Mutations at the interface of an antibody Fv with acylphosphatase

The target was acylphosphatase: MSNVRAHVYIRGHVLGVFFRATTKEKASEYGIHGWVKNCTDGRVEAVFEGKKEAVDKIIDWCWKGPAGAFVEEMQVHKEEHSDAFDGFSIIF

The starting Fv, numbered sequentially along each chain: VH: QVQLVQSGAEVKKPGSSVKVSCKASGYTSKSSQISWVRQAPGQGLEWIGGILLYSGYTNYNAKFQGRVTITVDKSTTTAYMELSSLRSEDTAVYFCARDIDEPLTSGFGVWGQGTTVTVSS VL: DIQMTQSPSSLSASVGDRVTITCKASQSIYTDLAWYQQKPGKAPKFLIYAASSLHSGVPDRFSGSGSGTDFTLTISSLQPEDFATYFCQQLLDNTLTFGQGTKLEIK

The predicted pose of the binder on its target:
């Protein structure tokens, strides 16, 4: 079993399109723990923790995003899995 | 069904610290964020910061960075907010609040009763 | 920080009146706005999320509208229990900010 953690930054037309809410819904669907937030610089920032296949799947979904989103860039940083989360949350 | 119960009123001297507790009772999602908000007498609401109950991950309003520490005891589902180097302008009612636990929504759906902190010489 | 400015600061109204309170953001917050009611000595009560969606248990005389920078809370027929202070809050930014409040008084 391979559990991974990804720290992701998403840039584009990603604010005001329910990106945070939809990411939370997808994380629940895929069994992903972590969080998502808006950054003051206009990016969406997220941490995804779970099985490698599920984390890959949610990152692939993030390229599409919700309706109305347009993702221009995504930075993905692999981090050490620490089992730090018990669910998935929008944070501020 | 969920309630947030805060510790009692405090009277403090300038330069001291105060630590306010916020115990969640009833069903509480482990992914819940607890925020701290204060209200000075006759004034509006000011967000201080928040913490994820399970992970302990924190975020602070920059205005309070360096003076505030928010922590959690996961075994008791209790959040704490400690504010140091108190001044008279820190006199306020301090609330804890929880983000609403419903899909596609956000906002402080549950509030504690408030803790009055009075800073006087 | 995103500044939230409410108007009016206070307002007097009679039971049965239609009341409108406005909230203006210093930059677009899209629909990431909540409304709260606060009675003296009490914690705020959640009313509206996403600018226009009514929180469960809130009477349908309350409604919200707007997007971008200009938002409105409306009470269609004021009841005695509606005399309170009302706050808007933006939830777009990491540093959450509230409007300064609108005090609604009975006359």
């Amino acid at each position: 079993m391979s559990n991974v953690r990804a720290h992701v930054y998403i840039r584009g037309h990603v604010l005001g399109v329910f990106f945070r809410a939809t990411t939370k819904e997808k994380a629940s669907e895929y069994g992903i723990h972590g969080w998502v937030k808006n950054c003051t610089d206009g990016r969406v920032e997220a941490v995804f923790e779970g099985k490698k296949e599920a984390v890959d799947k949610i990152i692939d979904w993030c390229w599409k995003g919700p309706a109305g989103a347009f993702v221009e860039e995504m930075q993905v940083h692999k981090e050490e899995h620490s089992d730090a989360f018990d669910g998935f949350s929008i944070i501020f | 069904q969920v309630q947030l119960v805060q510790s009692g009123a405090e009277v403090k001297k300038p330069g001291s610290s105060v630590k306010v507790s916020c115990k969640a009772s009833g069903y509480t999602s482990k992914s819940s964020q607890i925020s701290w908000v204060r209200q000075a007498p006759g004034q509006g609401l000011e967000w201080i910061g928040g913490i994820l109950l399970y992970s302990g991950y924190t975020n602070y309003n920059a205005k309070f960075q360096g003076r505030v520490t928010i922590t959690v005891d996961k075994s008791t589902t209790t959040a704490y907010m400690e504010l140091s180097s108190l001044r008279s302008e820190d006199t306020a009612v301090y609330f804890c609040a929880r983000d609403i636990d419903e899909p596609l929504t956000s906002g402080f759906g549950v509030w504690g009763q408030g803790t009055t902190v009075t800073v006087s010489s | 920080d995103i500044q939230m400015t409410q108007s009016p600061s206070s307002l007097s109204a009679s039971v049965g009146d239609r009341v409108t309170i406005t909230c203006k953001a210093s930059q677009s917050i899209y629909t990431d706005l909540a409304w709260y009611q606060q009675k003296p000595g009490k914690a705020p009560k959640f009313l509206i999320y996403a600018a226009s969606s009514l929180h469960s248990g809130v009477p349908d005389r309350f409604s919200g509208s707007g997007s971008g920078t200009d938002f409105t809370l409306t009470i269609s027929s004021l009841q005695p229990e509606d005399f309170a202070t009302y706050f808007c809050q933006q939830l777009l930014d990491n540093t959450l900010t509230f409007g300064q409040g609108t005090k609604l008084e009975i006359k």

Every structure and outcome below was predicted by computation, and none was measured.

Trial 1 applied heavy S31R to the starting design, the first reference. Heavy Ser31, in CDR-H1, had hydrogen bonded to target Asp86, Gly87 and Ser89. The mutation was predicted to be strongly deleterious, and no reliable binding pose emerged. Arginine was probably too long for a place where serine lay close against the target backbone.

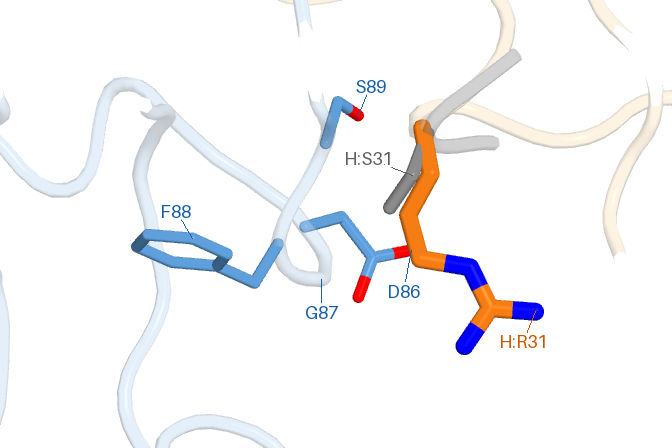
Heavy S31R near target Asp86, Gly87 and Ser89, with the old side chain gray, the new one orange and target residues blue. The close-ups each come from a single predicted structure, whose polar contacts are dashed; only those that persist from model to model count as bonds in the text.

Trial 2 combined heavy S31R with light L91F. Light Leu91, in CDR-L3, had rested against target Phe92 and bonded through its backbone to target Arg20. By the model, this variant was far less likely to bind. Its placement was uncertain, and since S31R had been damaging alone, the effect of L91F could not be judged.

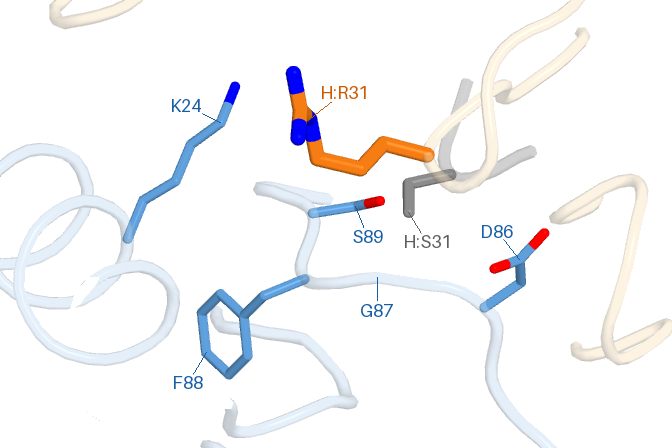
Heavy S31R with target Lys24 and the stretch from Asp86 to Ser89.

Trial 3 made heavy Y57F in CDR-H2, where the tyrosine had lain against target Trp35 and Ile91. The mutation was predicted to destabilize the complex. There was no dependable structure to inspect, but because only a hydroxyl was removed, that polar group presumably mattered.

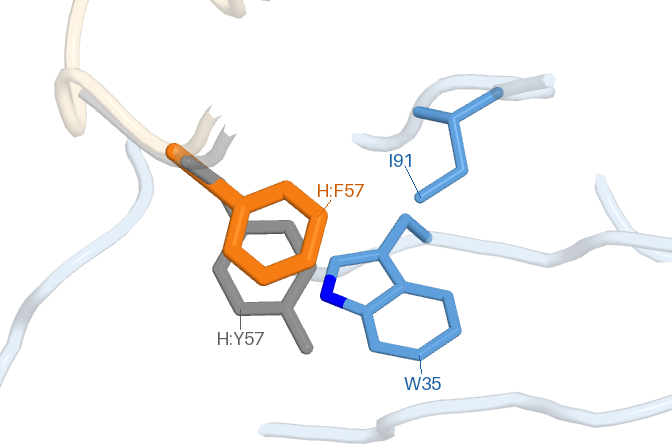
Heavy Y57F beside target Trp35 and Ile91.

Trial 4 paired light D93R and L96D in CDR-L3. Light Asp93 had only grazed target Thr40 and Phe92, whereas light Leu96 had packed against that phenylalanine. Binding became much less likely in the model, which could not settle on a pose. A charge beside an aromatic ring may have been costly, though neither mutation was tested alone.

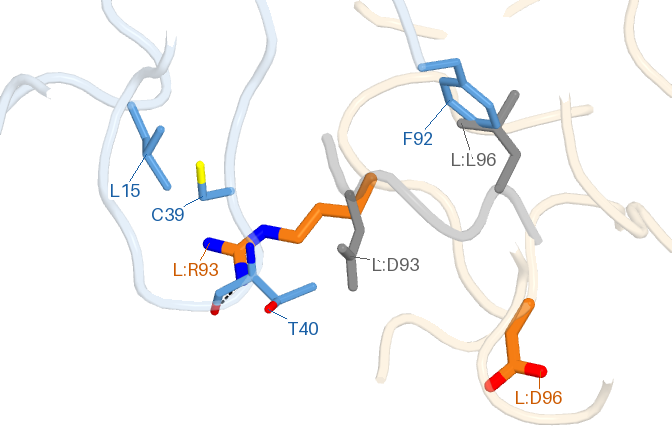
Light D93R and L96D with target Leu15, Cys39, Thr40 and Phe92.

Trial 5 introduced heavy Y54D and light L92G. Heavy Tyr54, in CDR-H2, had covered target Ala84, Phe85 and Asp86, and the backbone of light Leu92 had bonded to target Asn38. Together they were predicted to be strongly deleterious, leaving no trustworthy contacts. Repulsion from target Asp86 and a loosened CDR-L3 were both possible causes.

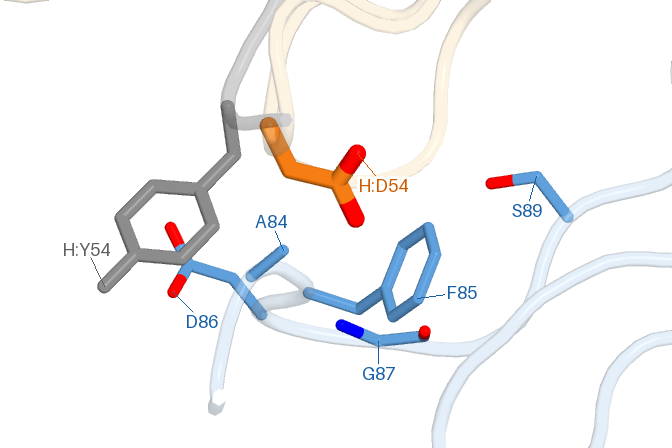
Heavy Y54D near target Ala84, Phe85 and Asp86.

Trial 6 made light L92H alone, again at the residue whose backbone bonded to target Asn38. The model found this variant less likely to bind and could not place it reliably. A backbone bond does not require leucine, so the contacts did not explain the result.

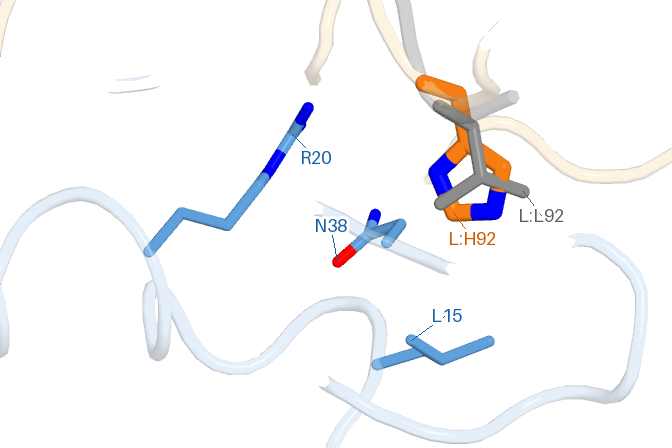
Light L92H with target Leu15, Arg20 and Asn38.

Trial 7, heavy Y54R, replaced the ring lying along target Ala84 to Asp86 with a positive side chain. The prediction was a large destabilization, with no well-defined pose. Evidently, a charge complementary to target Asp86 was not enough to suit this position.

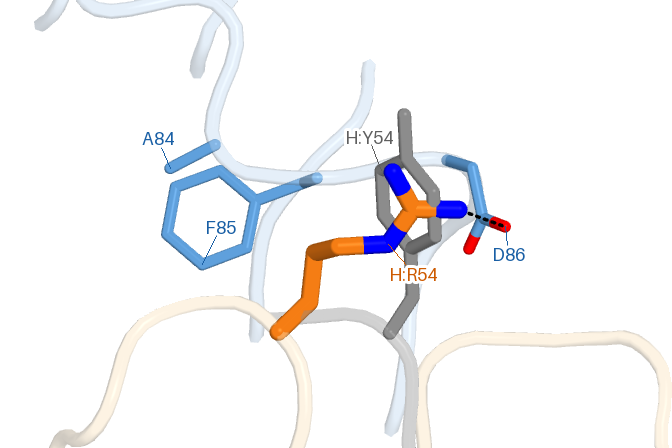
Heavy Y54R beside target Ala84, Phe85 and Asp86.

Trial 8 made light N94D in CDR-L3, where the asparagine had touched target Phe92. It was predicted to be beneficial, and the variant became the reference. The aspartate kept that contact and formed a salt bridge with target Lys37, although heavy Ser31 lost its backbone bond to target Asp86. The gain probably came from matching the lysine's charge with little change in shape.

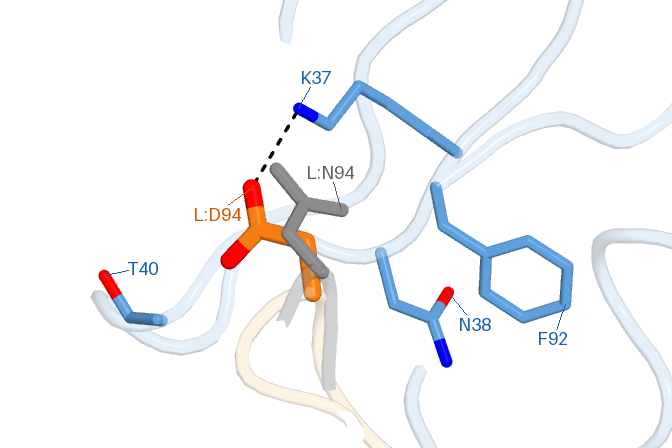
Light N94D with target Lys37, Asn38, Thr40 and Phe92.

Trial 9 added heavy T105P in CDR-H3, at a threonine with no consistent target contact. The mutation was predicted to stabilize the complex greatly and was carried forward. Proline nestled against target Arg20, Ile90 and Phe92. Elsewhere, heavy Lys30 gained a salt bridge with target Asp83, while some packing was lost, including that of heavy Ser55 against target Phe85. The compact ring likely filled a gap and may also have stiffened the loop.

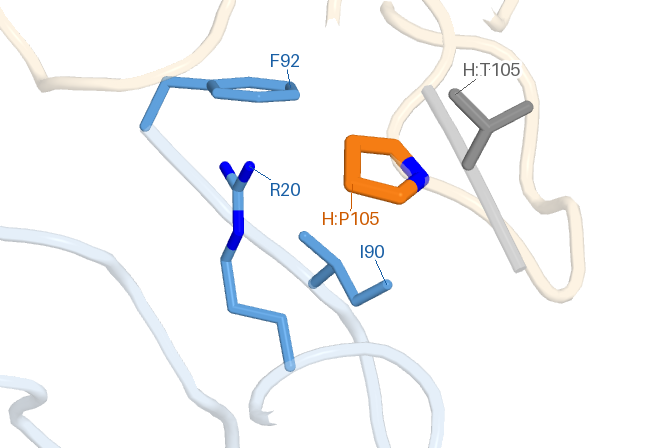
Heavy T105P among target Arg20, Ile90 and Phe92.

Trial 10, heavy P105F, put an aromatic ring where proline had met target Arg20, Ile90 and Phe92. This was predicted to be strongly deleterious. The phenylalanine made no lasting contact, and heavy Lys30 lost its bonds to target Asp83. Contacts gained elsewhere did not compensate, suggesting that fit mattered more here than hydrophobic area.

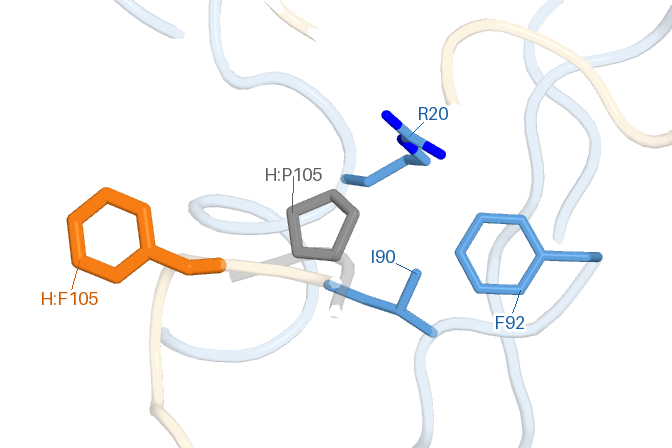
Heavy P105F with target Arg20, Ile90 and Phe92.

Trial 11 combined heavy Y57D and P105L, changing both the tyrosine on target Trp35 and Ile91 and the proline on target Arg20, Ile90 and Phe92. The model rated binding far less likely. The aspartate merely brushed target Trp35 and Phe85, and the leucine scarcely reached target Ile90. Packing was lost at both positions, so either could have contributed.

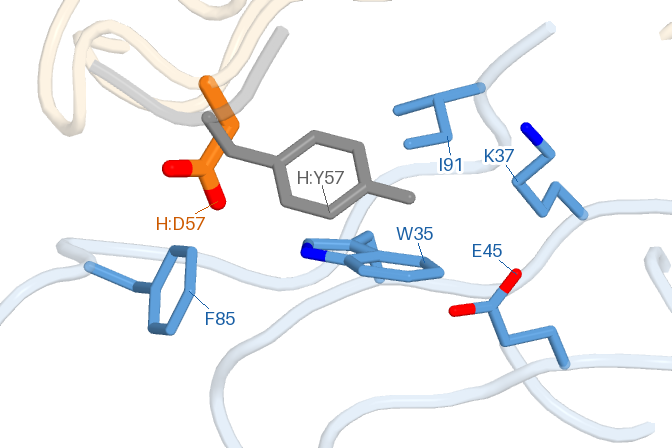
Heavy Y57D near target Trp35, Lys37, Glu45, Phe85 and Ile91.

Trial 12 tested heavy P105W at the same proline, beside target Arg20, Ile90 and Phe92. The complex was predicted to be destabilized, though less severely than with phenylalanine. Tryptophan made only glancing contact with target Ile90. None of the larger side chains had reproduced proline's packing, which pointed to its shape or its backbone constraint.

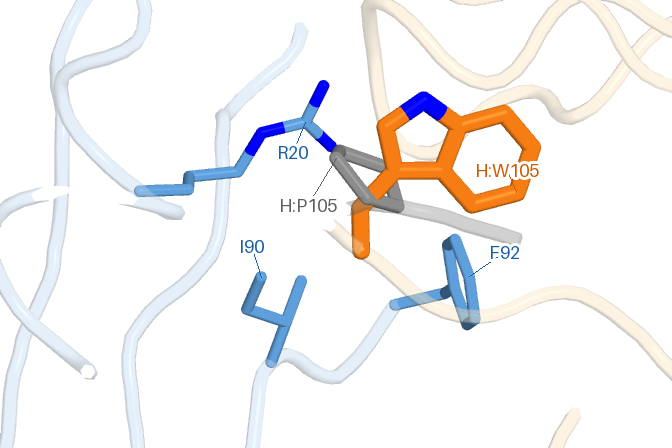
Heavy P105W with target Arg20, Ile90 and Phe92.

Trial 13 made heavy Y54G. In the current reference, the tyrosine packed only against target Ala84. Removing it was predicted to be beneficial, and this variant became the reference. Glycine hardly touched the target, but heavy Ser31 gained hydrogen bonds to target Asp86 and Ser89, and heavy Ser55 again met target Phe85. Losing the side chain, which the aspartate and arginine variants had not done, may have let these neighbours settle closer.

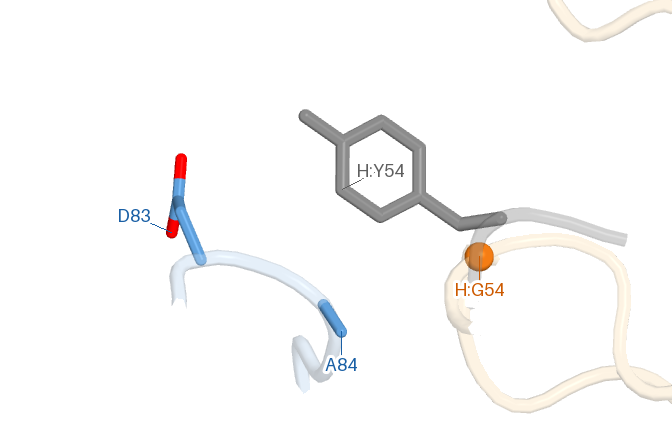
Heavy Y54G beside target Asp83 and Ala84.

Trial 14 made heavy S29Y in CDR-H1, where the serine had hydrogen bonded to target Asp86. The mutation was predicted to be neutral and was not kept. Tyrosine leaned on the same aspartate instead, apparently a roughly even exchange of a hydrogen bond for packing.

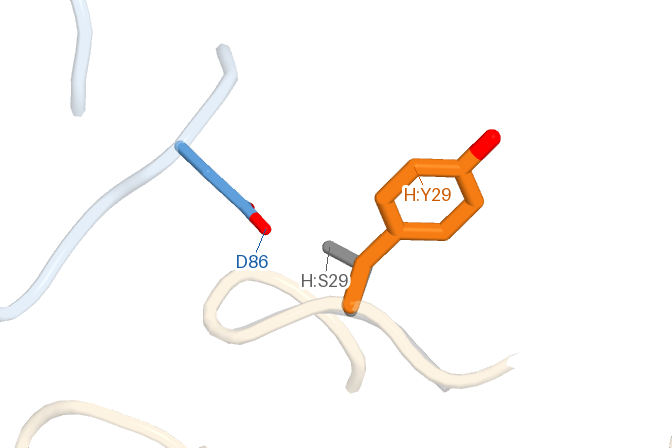
Heavy S29Y next to target Asp86.

Trial 15, heavy G54N, added a side chain where glycine had just skimmed target Ala84. By the model, the variant was much less likely to bind. Asparagine bonded to target Asp86 and the backbone of target Ala84, but heavy Lys30 lost its hydrogen bond to target Asp83 and its packing against target Ala84. The new bonds seem to have come at the expense of a better arrangement nearby.

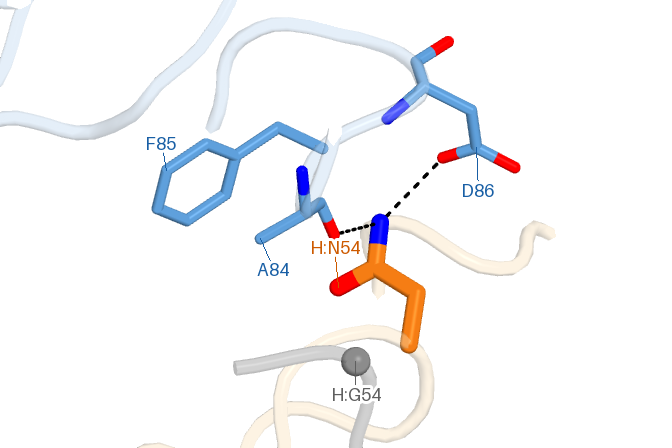
Heavy G54N with target Ala84, Phe85 and Asp86.

Trial 16 paired heavy D101F and E102L in CDR-H3. Heavy Asp101 had formed a salt bridge with target Lys24, a helix residue that also bonded to the backbone of heavy Glu102. The pair was predicted to stabilize the complex, and both entered the reference. Both new residues bonded to that lysine through their backbones, and the phenylalanine packed against target Ser89. Heavy Tyr57 also gained a hydrogen bond to target Lys37. Added packing and less charge to desolvate may have outweighed the lost salt bridge, but neither mutation could be credited alone.

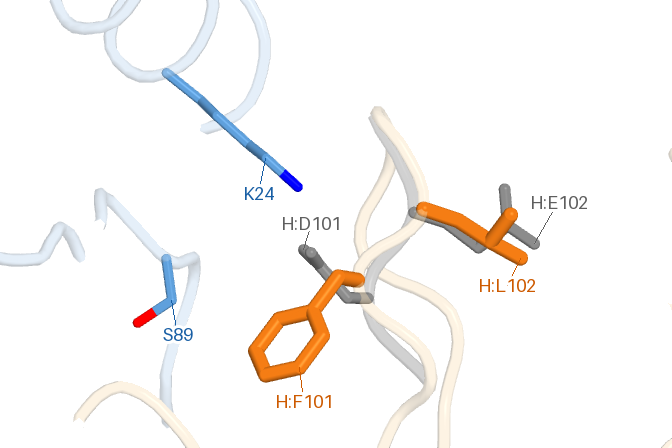
Heavy D101F and E102L near target Lys24 and Ser89.

Trial 17 made heavy Q33V in CDR-H1. The glutamine had rested on target Ile91 and hydrogen bonded to the backbone of target Phe92. The predicted effect was strongly deleterious. Valine retained the packing but not the hydrogen bond, and heavy Phe101 lost its backbone bond to target Lys24. The position probably needed glutamine's reach and polar tip.

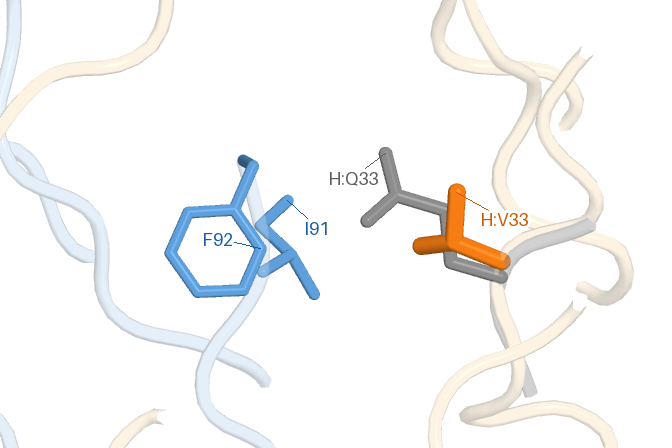
Heavy Q33V beside target Ile91 and Phe92.

The best design was that of trial 16, carrying light N94D and heavy Y54G, D101F, E102L and T105P. By the model, it was far more likely to bind than the starting Fv.

Its sequence: VH: QVQLVQSGAEVKKPGSSVKVSCKASGYTSKSSQISWVRQAPGQGLEWIGGILLGSGYTNYNAKFQGRVTITVDKSTTTAYMELSSLRSEDTAVYFCARDIFLPLPSGFGVWGQGTTVTVSS VL: DIQMTQSPSSLSASVGDRVTITCKASQSIYTDLAWYQQKPGKAPKFLIYAASSLHSGVPDRFSGSGSGTDFTLTISSLQPEDFATYFCQQLLDDTLTFGQGTKLEIK

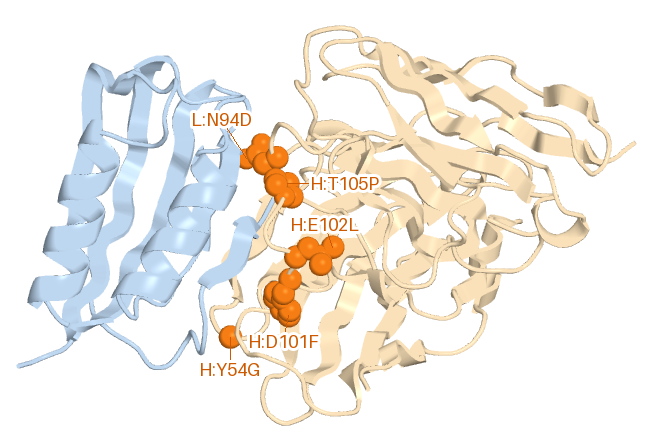
The whole final complex, with the target pale blue, the binder pale orange and side chains that differ from the start as orange spheres.

Overall, the predictions favored a binder that gripped the target's C-terminal stretch, Asp83 to Phe92. Along the target loop that begins this stretch, they favored a small hydrogen-bonding serine at heavy 31 and glycine at heavy 54, with heavy Lys30 paired to target Asp83. Heavy 29 accepted serine or tyrosine. Around target Trp35 and Ile90 to Phe92, they favored compact proline at heavy 105, glutamine at heavy 33 and tyrosine, including its hydroxyl, at heavy 57, with light Leu91 and Leu96 against target Phe92. At the edges, the best model set acidic light Asp94 against target Lys37 and the unvaried light Asp32 against target Arg20, while a hydrophobic pair at heavy 101 and 102 held target Lys24 through the backbone.

The predictions disfavored arginine at heavy 31, arginine or asparagine at heavy 54, aromatic bulk at heavy 105, histidine at light 92, and removal of the polar groups at heavy 33 and 57. Aspartate in place of a packing residue also fared poorly, though it was tried only in combinations. An added hydrogen bond or a complementary charge did not by itself ensure better predicted binding, so each side chain was best judged together with its neighbours' contacts.